The surface this binder covers on FAD synthase combines a hydrophobic patch of strand and helix residues with exposed loop backbone and several charged side chains. The binder is a 63-residue helical minibinder. All the structures and binding effects here are computed, and none has been measured.

Target sequence: MRSVMVFGTFDPLHEGHRFLFREAKKHGDSLTVVVARDKNVLRVKGNEPAHKEQDRLRHVRAEPHVDRAVLGHIDDVYRILEETRPAVICLGYDQRAFTDTLEAELARRSITATVIRLPAYRPETYKSSLIKKSNSFSTA

Starting binder: SFDPGLVFLFYIDDFPLIPEELREAVLRIAREARSAEEFRESMRRLFREHGYSERFRELFGRR

A model of the two together, with the target as the first chain:
């Protein structure tokens, strides 16, 4: 079984995330999604997420292409990789800048995984989503 | 210590709101920051310098 892993906050889940899951699933047999902990979101952003981690986990777990959804670790966000040792780690287009950082951590921890950078979610829709967000657009 | 990977493994939700002209600088700040406070302060400065203070408050200024 060739396992694939992706990471995110998913607050709230939207079409860009569903694209991420669909594209990541193409690279293996089982997709595991790691959901960020509330404490880590607070530490990085200075604000609590809009949805609590258990709700975010439940929403992600219900998505069609997601085979497993788990909460990440608070103290060491890379520890889940040691525990699960996925064959493939997919980075969303907005996450691709961290390829080198991730690969350095994999090497430091002796984890053999292929890092794949996924394509952008509809570039024209991406810019339109910024505009639509200001108009309280309901996502379909 | 602060892990730059943490910022962007969790930041996918916020990245659409970052102005296109600032994306490269934001990525650099994330890679170089040594603490969450340093990251946020560098982001504040970057956004202010380019006239995006309101956008910064949307991303980071919620209670």
């Amino acid at each position: 079984m060739r396992s694939v892993m992706v990471f995110g906050t998913f607050d709230p889940l939207h079409e860009g995330h569903r694209f991420l899951f669909r594209e990541a699933k193409k690279h293996g047999d089982s997709l595991t999604v790691v959901v960020a902990r509330d404490k880590n979101v607070l530490r990085v952003k200075g604000n609590e997420p809009a949805h609590k981690e258990q709700d975010r986990l439940r929403h992600v777990r219900a998505e069609p292409h997601v085979d497993r959804a788990v909460l990440g670790h608070i103290d060491d966000v890379y520890r889940i990789l040691e525990e699960t040792r996925p064959a493939v780690i997919c980075l969303g287009y907005d996450q691709r800048a961290f390829t080198d950082t991730l690969e350095a951590e994999l090497a430091r921890r002796s984890i053999t995984a292929t890092v794949i950078r996924l394509p952008a979610y509809r570039p024209e829709t991406y810019k339109s989503s910024l505009i639509k967000k200001s108009n309280s657009f309901s996502t379909a | 210590s602060f892990d730059p990977g943490l910022v962007f493994l969790f930041y996918i939700d916020d990245f659409p709101l970052i102005p296109e002209e600032l994306r490269e600088a934001v990525l650099r700040i994330a890679r170089e920051a040594r603490s969450a406070e340093e990251f946020r302060e560098s982001m504040r400065r970057l956004f202010r310098e380019h006239g995006y203070s309101e956008r910064f408050r949307e991303l980071f200024g919620r209670r």

Each variant is built on the best design so far and compared with it. Mutations are always in the binder, and I label the target's residues as such.

In silico, Leu9→Tyr should lower affinity. Leu9, in the first helix, rests against target Phe7 and makes a backbone hydrogen bond to target Gln95. With tyrosine, the binder cannot be placed reliably, perhaps because a large ring tipped with a hydroxyl suits this greasy spot poorly.

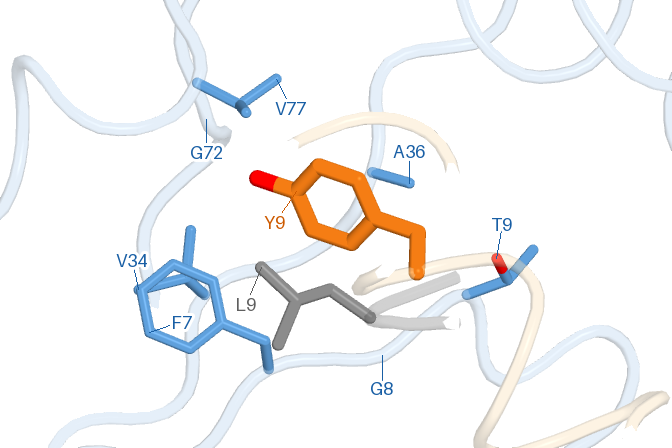
Leu9→Tyr, with the old side chain gray, the new one orange, and target residues including Phe7, Val34 and Val77 blue. These views use one predicted model apiece and draw its polar contacts as dashes; the description keeps to bonds found in a majority of the models.

For Phe15→His, the predicted binding verdict is unfavorable. This loop phenylalanine lies against target Asp94, and the histidine variant has no dependable binding mode. A smaller, more polar ring may cover that surface less well.

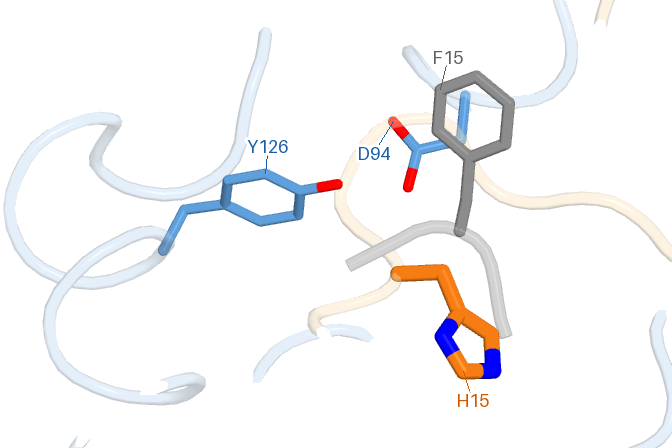
Phe15→His, laid onto the earlier pose, near target Asp94 and Tyr126.

Introduced together, Asp3→Ser, Leu9→Phe and Pro16→Met are a neutral change for modelled binding. Position 3 lets go of target Tyr78, while Met16 keeps proline's contact with target Tyr126. Phe9 touches target Phe7 and Val77 but lacks the bond to Gln95. Gains and losses may cancel, though the result suggests that tyrosine's hydroxyl was more troublesome than its ring.

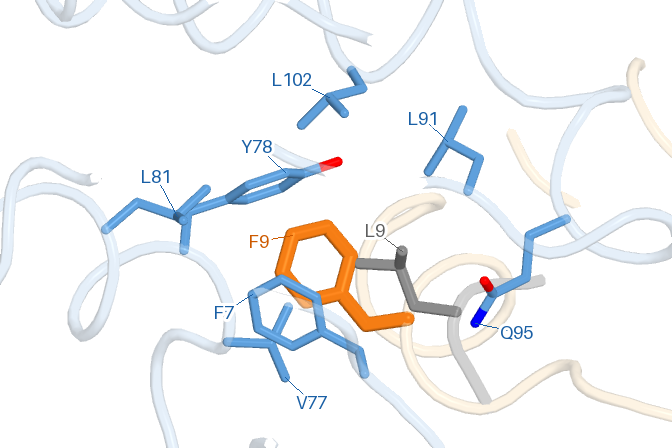
Leu9→Phe among target Phe7, Val77, Tyr78 and Gln95.

By computation, Pro4→Lys with Arg40→Tyr should weaken binding, and no convincing complex emerges. Pro4 only grazes target Phe98, but Arg40, in the third helix, hydrogen-bonds to the backbone of target Arg43 and Val44. Tyrosine cannot reproduce arginine's array of donors, which is a plausible cause, although neither mutation is isolated.

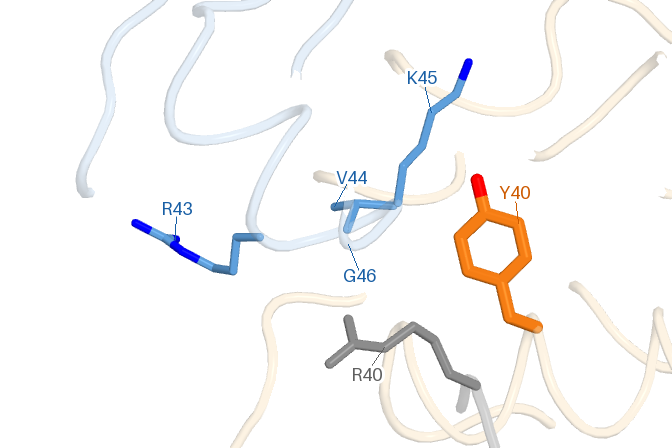
Arg40→Tyr beside target Arg43, Val44, Lys45 and Gly46.

The computed verdict on Pro4→Glu with Asp13→Glu is unfavorable. Loop residue Asp13 hydrogen-bonds to target His17 and the backbone of target Phe10 and Asp11, whereas the variant has no well-defined placement. Glutamate keeps the charge but may overshoot those partners. Losing the rigid proline could also matter.

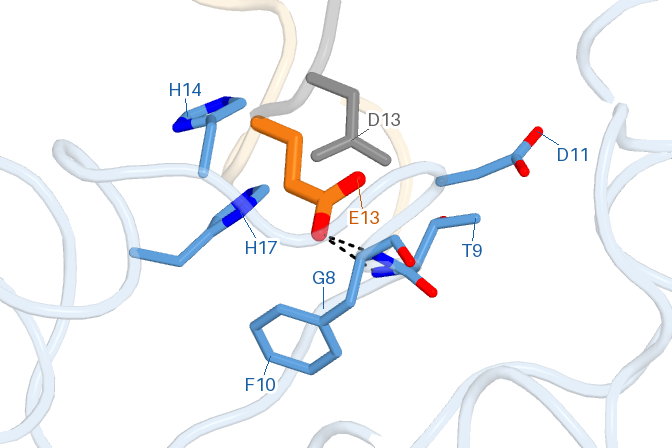
Asp13→Glu near target Phe10, Asp11 and His17.

Phe8→Trp with Leu27→Tyr is predicted to be neutral for binding. Position 8 still meets target Phe98 and adds a backbone hydrogen bond to target Gln95, while position 27 stays on target Ala97. Both helical sites seem to have room for larger aromatics. The starting binder remains the best design so far.

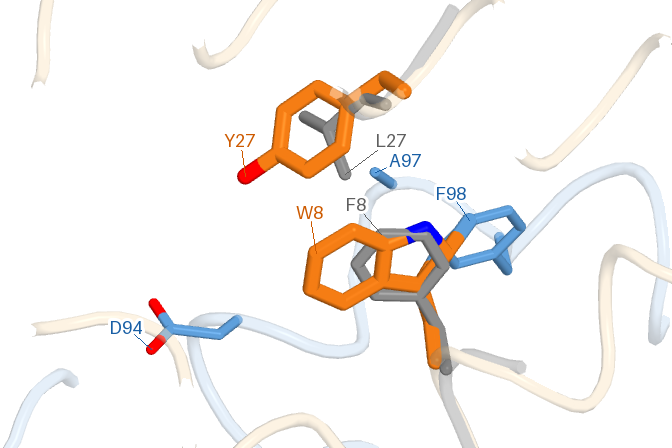
Phe8→Trp and Leu27→Tyr with target Asp94, Ala97 and Phe98.

In silico, Tyr11→Phe, Phe15→Tyr and Arg62→Phe should raise affinity. Phe11 brushes target Asp94, where tyrosine had no stable partner. Tyr15 keeps target Asp94 and adds Tyr121, and Phe62 settles against target Asn47, which arginine only skimmed. The binder also repositions, and Ser1 gains a backbone hydrogen bond to target Arg43. The credit cannot be divided, and all three mutations carry forward.

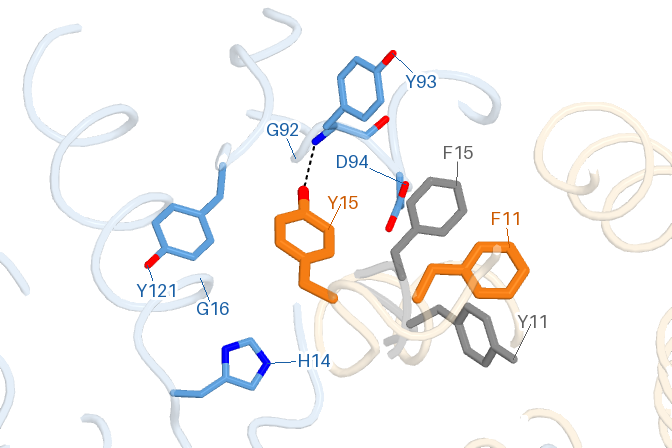
Phe15→Tyr and Tyr11→Phe near target Tyr93, Asp94 and Tyr121, with the old binder laid onto the new pose.

Looking at Tyr15→Phe, Ile29→Leu and Phe62→Arg, the modelled verdict is unfavorable. Position 15 trades target Tyr121 for Tyr93, position 62 loosens its hold on target Asn47, and position 29 has no lasting contact either way. Since Phe11 is retained, this suggests that Tyr15, Phe62 or both contributed to the previous gain.

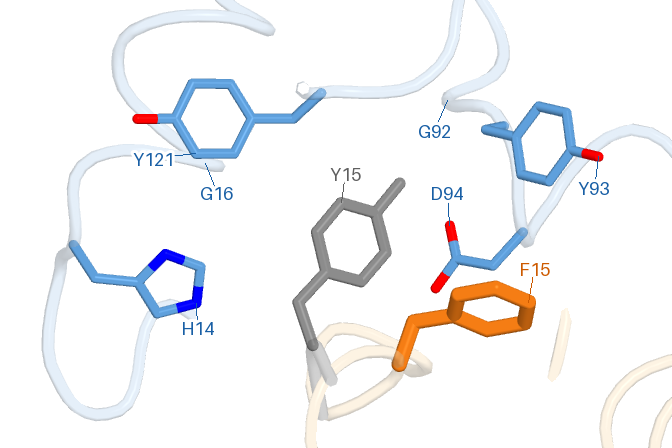
Tyr15→Phe beside target Tyr93, Asp94 and Tyr121.

Introduced into this binder, Ile12→Gln, Asp13→Gln and Phe62→Tyr are a predicted setback. Gln12 adds hydrogen bonds to target Gln95 and the Phe7 backbone, and Tyr62 stays on target Asn47. However, the binder shifts, and position 13 exchanges its hydrogen bonds to target Thr9, Phe10 and His17 for simple contact with Gly16 and Leu20. As with glutamate, I suspect that a short carboxylate fits those donors better.

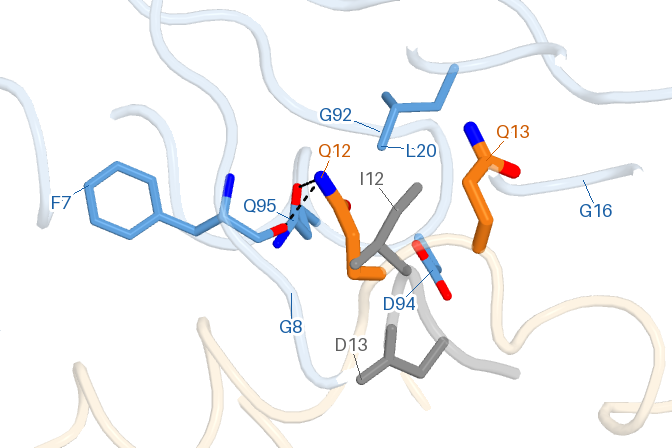
Asp13→Gln and Ile12→Gln near target Phe7, Gly16, Leu20 and Gln95, with the old binder laid onto the new pose.

Pro16→Ser should, by calculation, raise affinity, and it is kept. Neither residue holds a steady contact with the target here, so contacts don't explain the gain. Serine may let the loop relax, since proline restricts the backbone.

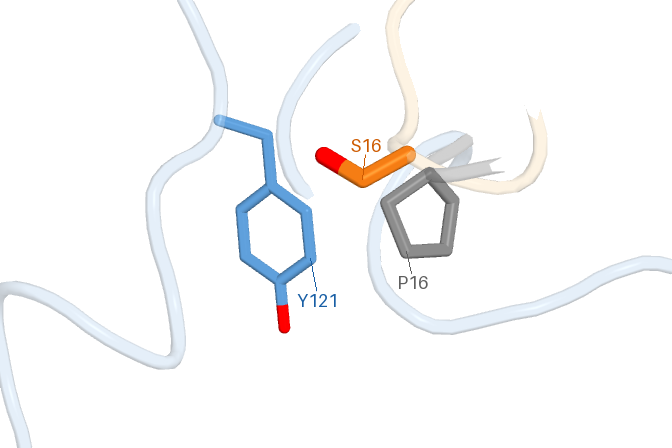
Pro16→Ser with target Tyr121.

For Ile12→Leu with Ile29→Ala, the predicted verdict is favorable, and both carry forward. Position 12 lies against target Asp94 before and after, position 29 stays off the interface, and Tyr15 picks up target Ala120. Moving the branch point of side chain 12 may help the loop settle, but an effect from Ala29 is also possible.

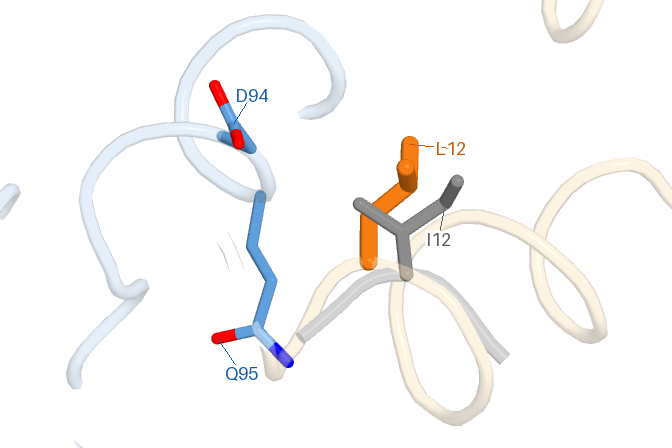
Ile12→Leu next to target Asp94 and Gln95.

On its own, Phe8→Leu is a large setback for computed binding. Phe8 now spans target Ala97 and Phe98 and makes a backbone hydrogen bond to target Gln95. Leucine keeps only the Phe98 contact, and hydrogen bonds to target Tyr78 and His14 vanish elsewhere. Given that tryptophan was tolerated, a broad aromatic face seems to matter.

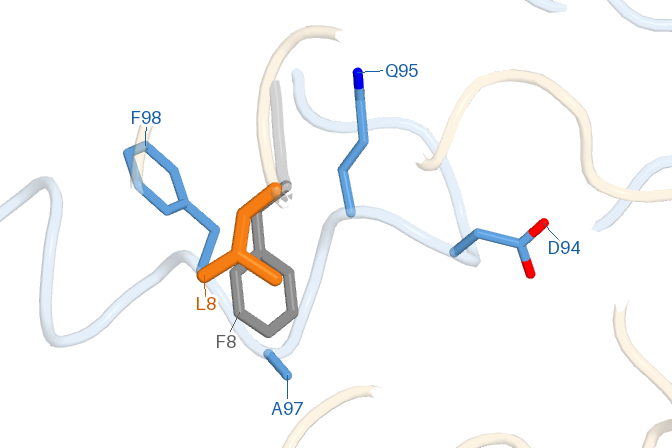
Phe8→Leu against target Gln95, Ala97 and Phe98.

In silico, Asp14→Asn, Ser16→Pro and Arg63→Gln should lower affinity sharply. Position 14 switches its hydrogen bond from target His14 to Lys45 as the binder moves. Position 16 goes from grazing target His14 to resting on Asp94, and position 63 remains unengaged. Restoring proline undoes an earlier gain, but the lost charge at 14 may hurt too.

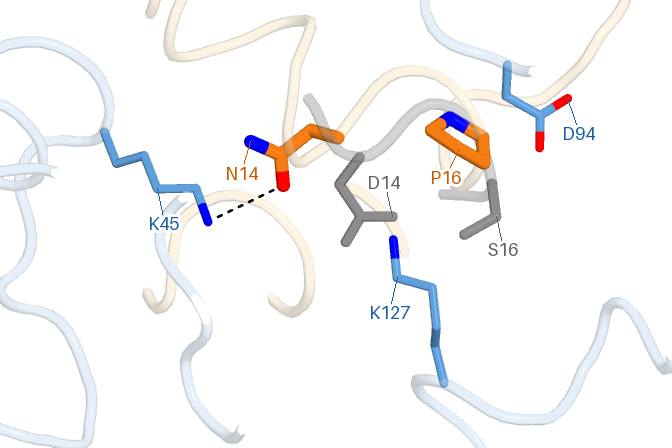
Asp14→Asn and Ser16→Pro near target Lys45, Asp94 and Lys127, with the old binder laid onto the new pose.

The modelled verdict on Leu12→Asn with Arg23→Lys is strongly unfavorable. Arg23, in the second helix, lies against target Tyr93 and forms a salt bridge with target Asp94, which lysine hardly reaches in the shifted complex. Position 12 also leaves Asp94 and bonds to the backbone of target Asp11. Positive charge alone apparently doesn't secure this patch, though either mutation could be responsible.

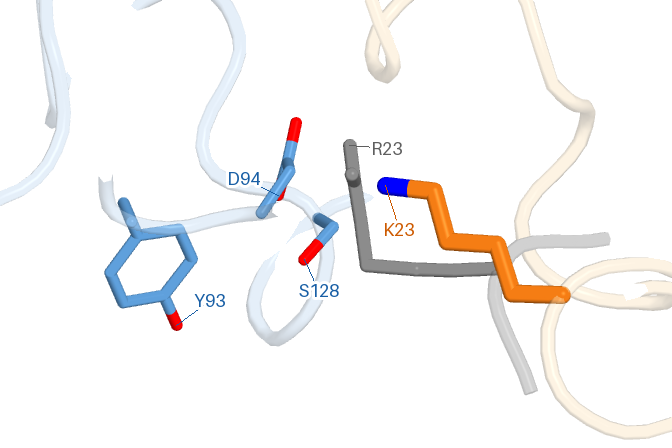
Arg23→Lys with target Tyr93, Asp94 and Ser128.

Leu27→Glu is a major setback for predicted binding. Leucine covers target Asp94 and Ala97, while glutamate keeps only Ala97. The binder shifts, and Phe8 and Leu9 lose their backbone bonds to target Gln95. Uncharged tyrosine was tolerated here, so repulsion from target Asp94 is a reasonable inference.

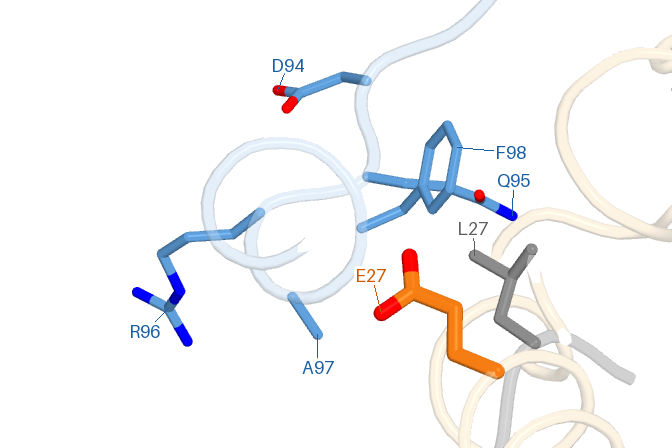
Leu27→Glu near target Asp94, Gln95 and Ala97.

By computation, Phe8→His, Phe39→Tyr and Leu59→Phe should greatly weaken binding. In an altered pose, His8 retains target Phe98 but loses Gln95 and Ala97. Position 39 stays on target Val44, and position 59 swaps a backbone hydrogen bond to target Lys45 for packing. The resemblance to Leu8 points toward the smaller, more polar ring at position 8, without proving it.

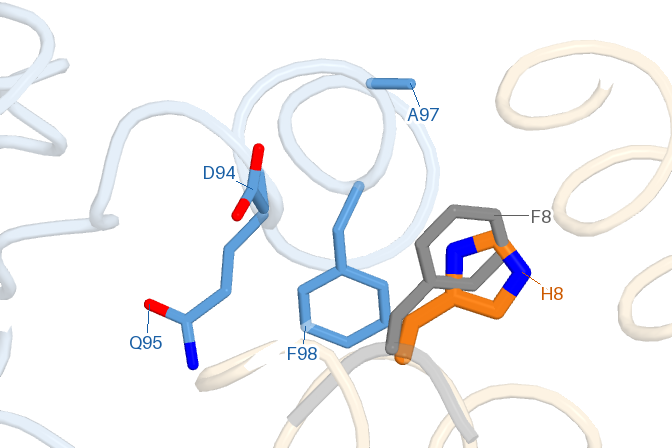
Phe8→His beside target Gln95, Ala97 and Phe98.

Looking at Leu9→Phe, Arg40→Tyr and Glu54→Leu, the predicted verdict is strongly unfavorable, with no trustworthy placement. Beforehand, Leu9 touches target Phe7 and Phe98 and pairs backbones with Gly8, Arg40 grips target Arg43 through Gly46, and Glu54 just brushes target Phe137. Both variants containing Tyr40 lose their pose, making it my main suspect, although Phe9 may fit this design less well than it did the original.

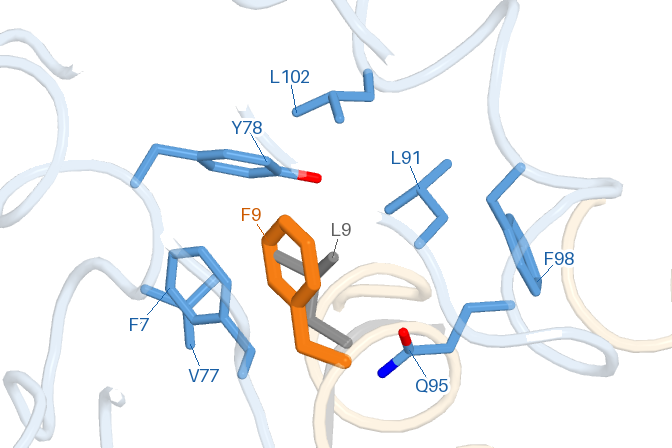
Leu9→Phe among target Phe7, Val77, Gln95 and Phe98.

Introduced alone, Asp14→Asn is a large setback for modelled binding. The hydrogen bond again moves from target His14 to Lys45, the binder shifts, and Asp3 loses target Tyr78. This mutation therefore does harm without Pro16. The two side chains are nearly the same size, which implicates the carboxylate's charge or acceptor pattern.

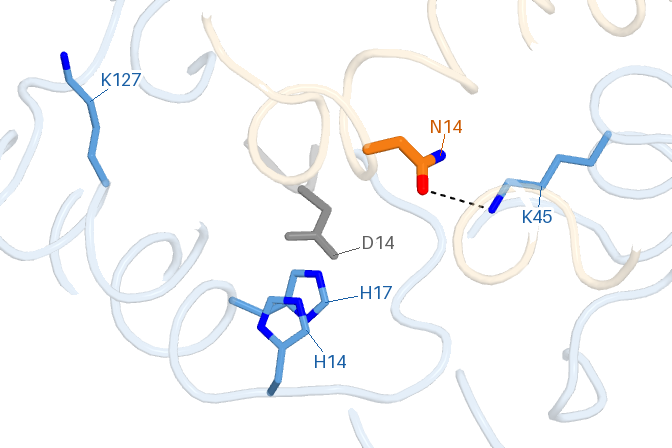
Asp14→Asn with target His14, His17 and Lys45.

In silico, Val7→Ala should lower affinity substantially. Both side chains only graze target Val44, so the direct contact doesn't explain it. Elsewhere, Phe8, Leu12 and Tyr15 lose target Ala97, Asp94 and Tyr93 respectively, suggesting that valine helps position the first helix and the following loop.

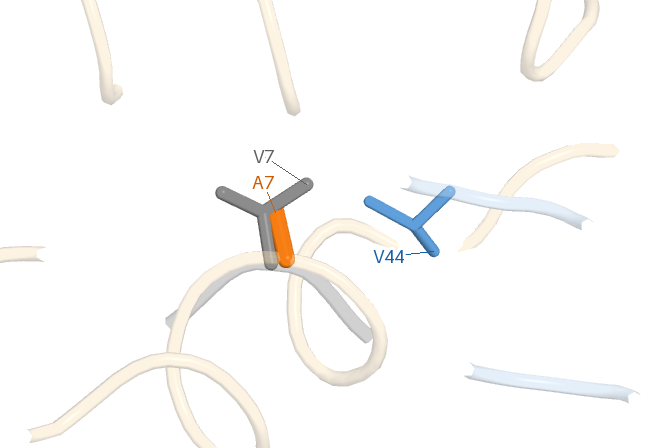
Val7→Ala near target Val44.

The best design overall carries Tyr11→Phe, Ile12→Leu, Phe15→Tyr, Pro16→Ser, Ile29→Ala and Arg62→Phe. It is predicted to bind far better than the starting binder, with a confidently modelled interface.

Final binder: SFDPGLVFLFFLDDYSLIPEELREAVLRAAREARSAEEFRESMRRLFREHGYSERFRELFGFR

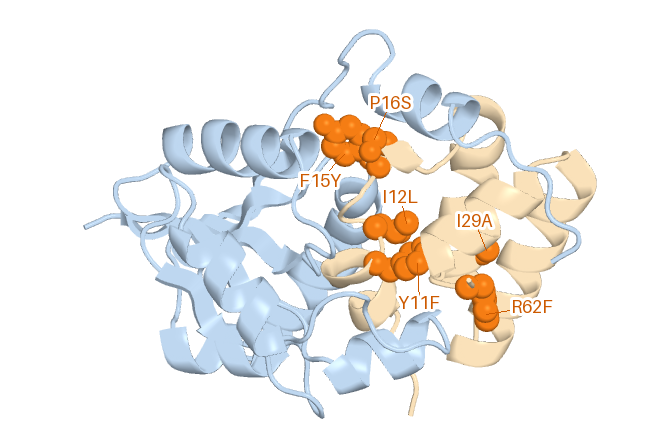
The whole final complex, with the target pale blue, the binder pale orange, and side chains that differ from the start as orange spheres.

For this target, the predictions favor a hydrophobic first helix: a large aromatic at 8 over target Ala97 and Phe98, Leu9 and Phe10 against target Phe7, and Val7 apparently in support. In the following loop they favor aspartates at 13 and 14, the first bonding to target His17 and the Thr9 backbone, the second to target His14, and serine over proline at 16. Phe11, Leu12, Tyr15 and Phe62 supply further packing, though each arrived alongside other mutations.

Around that center, the preferred design has Arg23 and an uncharged residue at 27 by target Asp94, with Arg40 bonding to the backbone of target Arg43 and Val44. Single mutations argue against alanine at 7, leucine at 8, tyrosine at 9, asparagine at 14, histidine at 15 and glutamate at 27. With less certainty, the combined variants argue against lengthening Asp13 or replacing Arg23 or Arg40.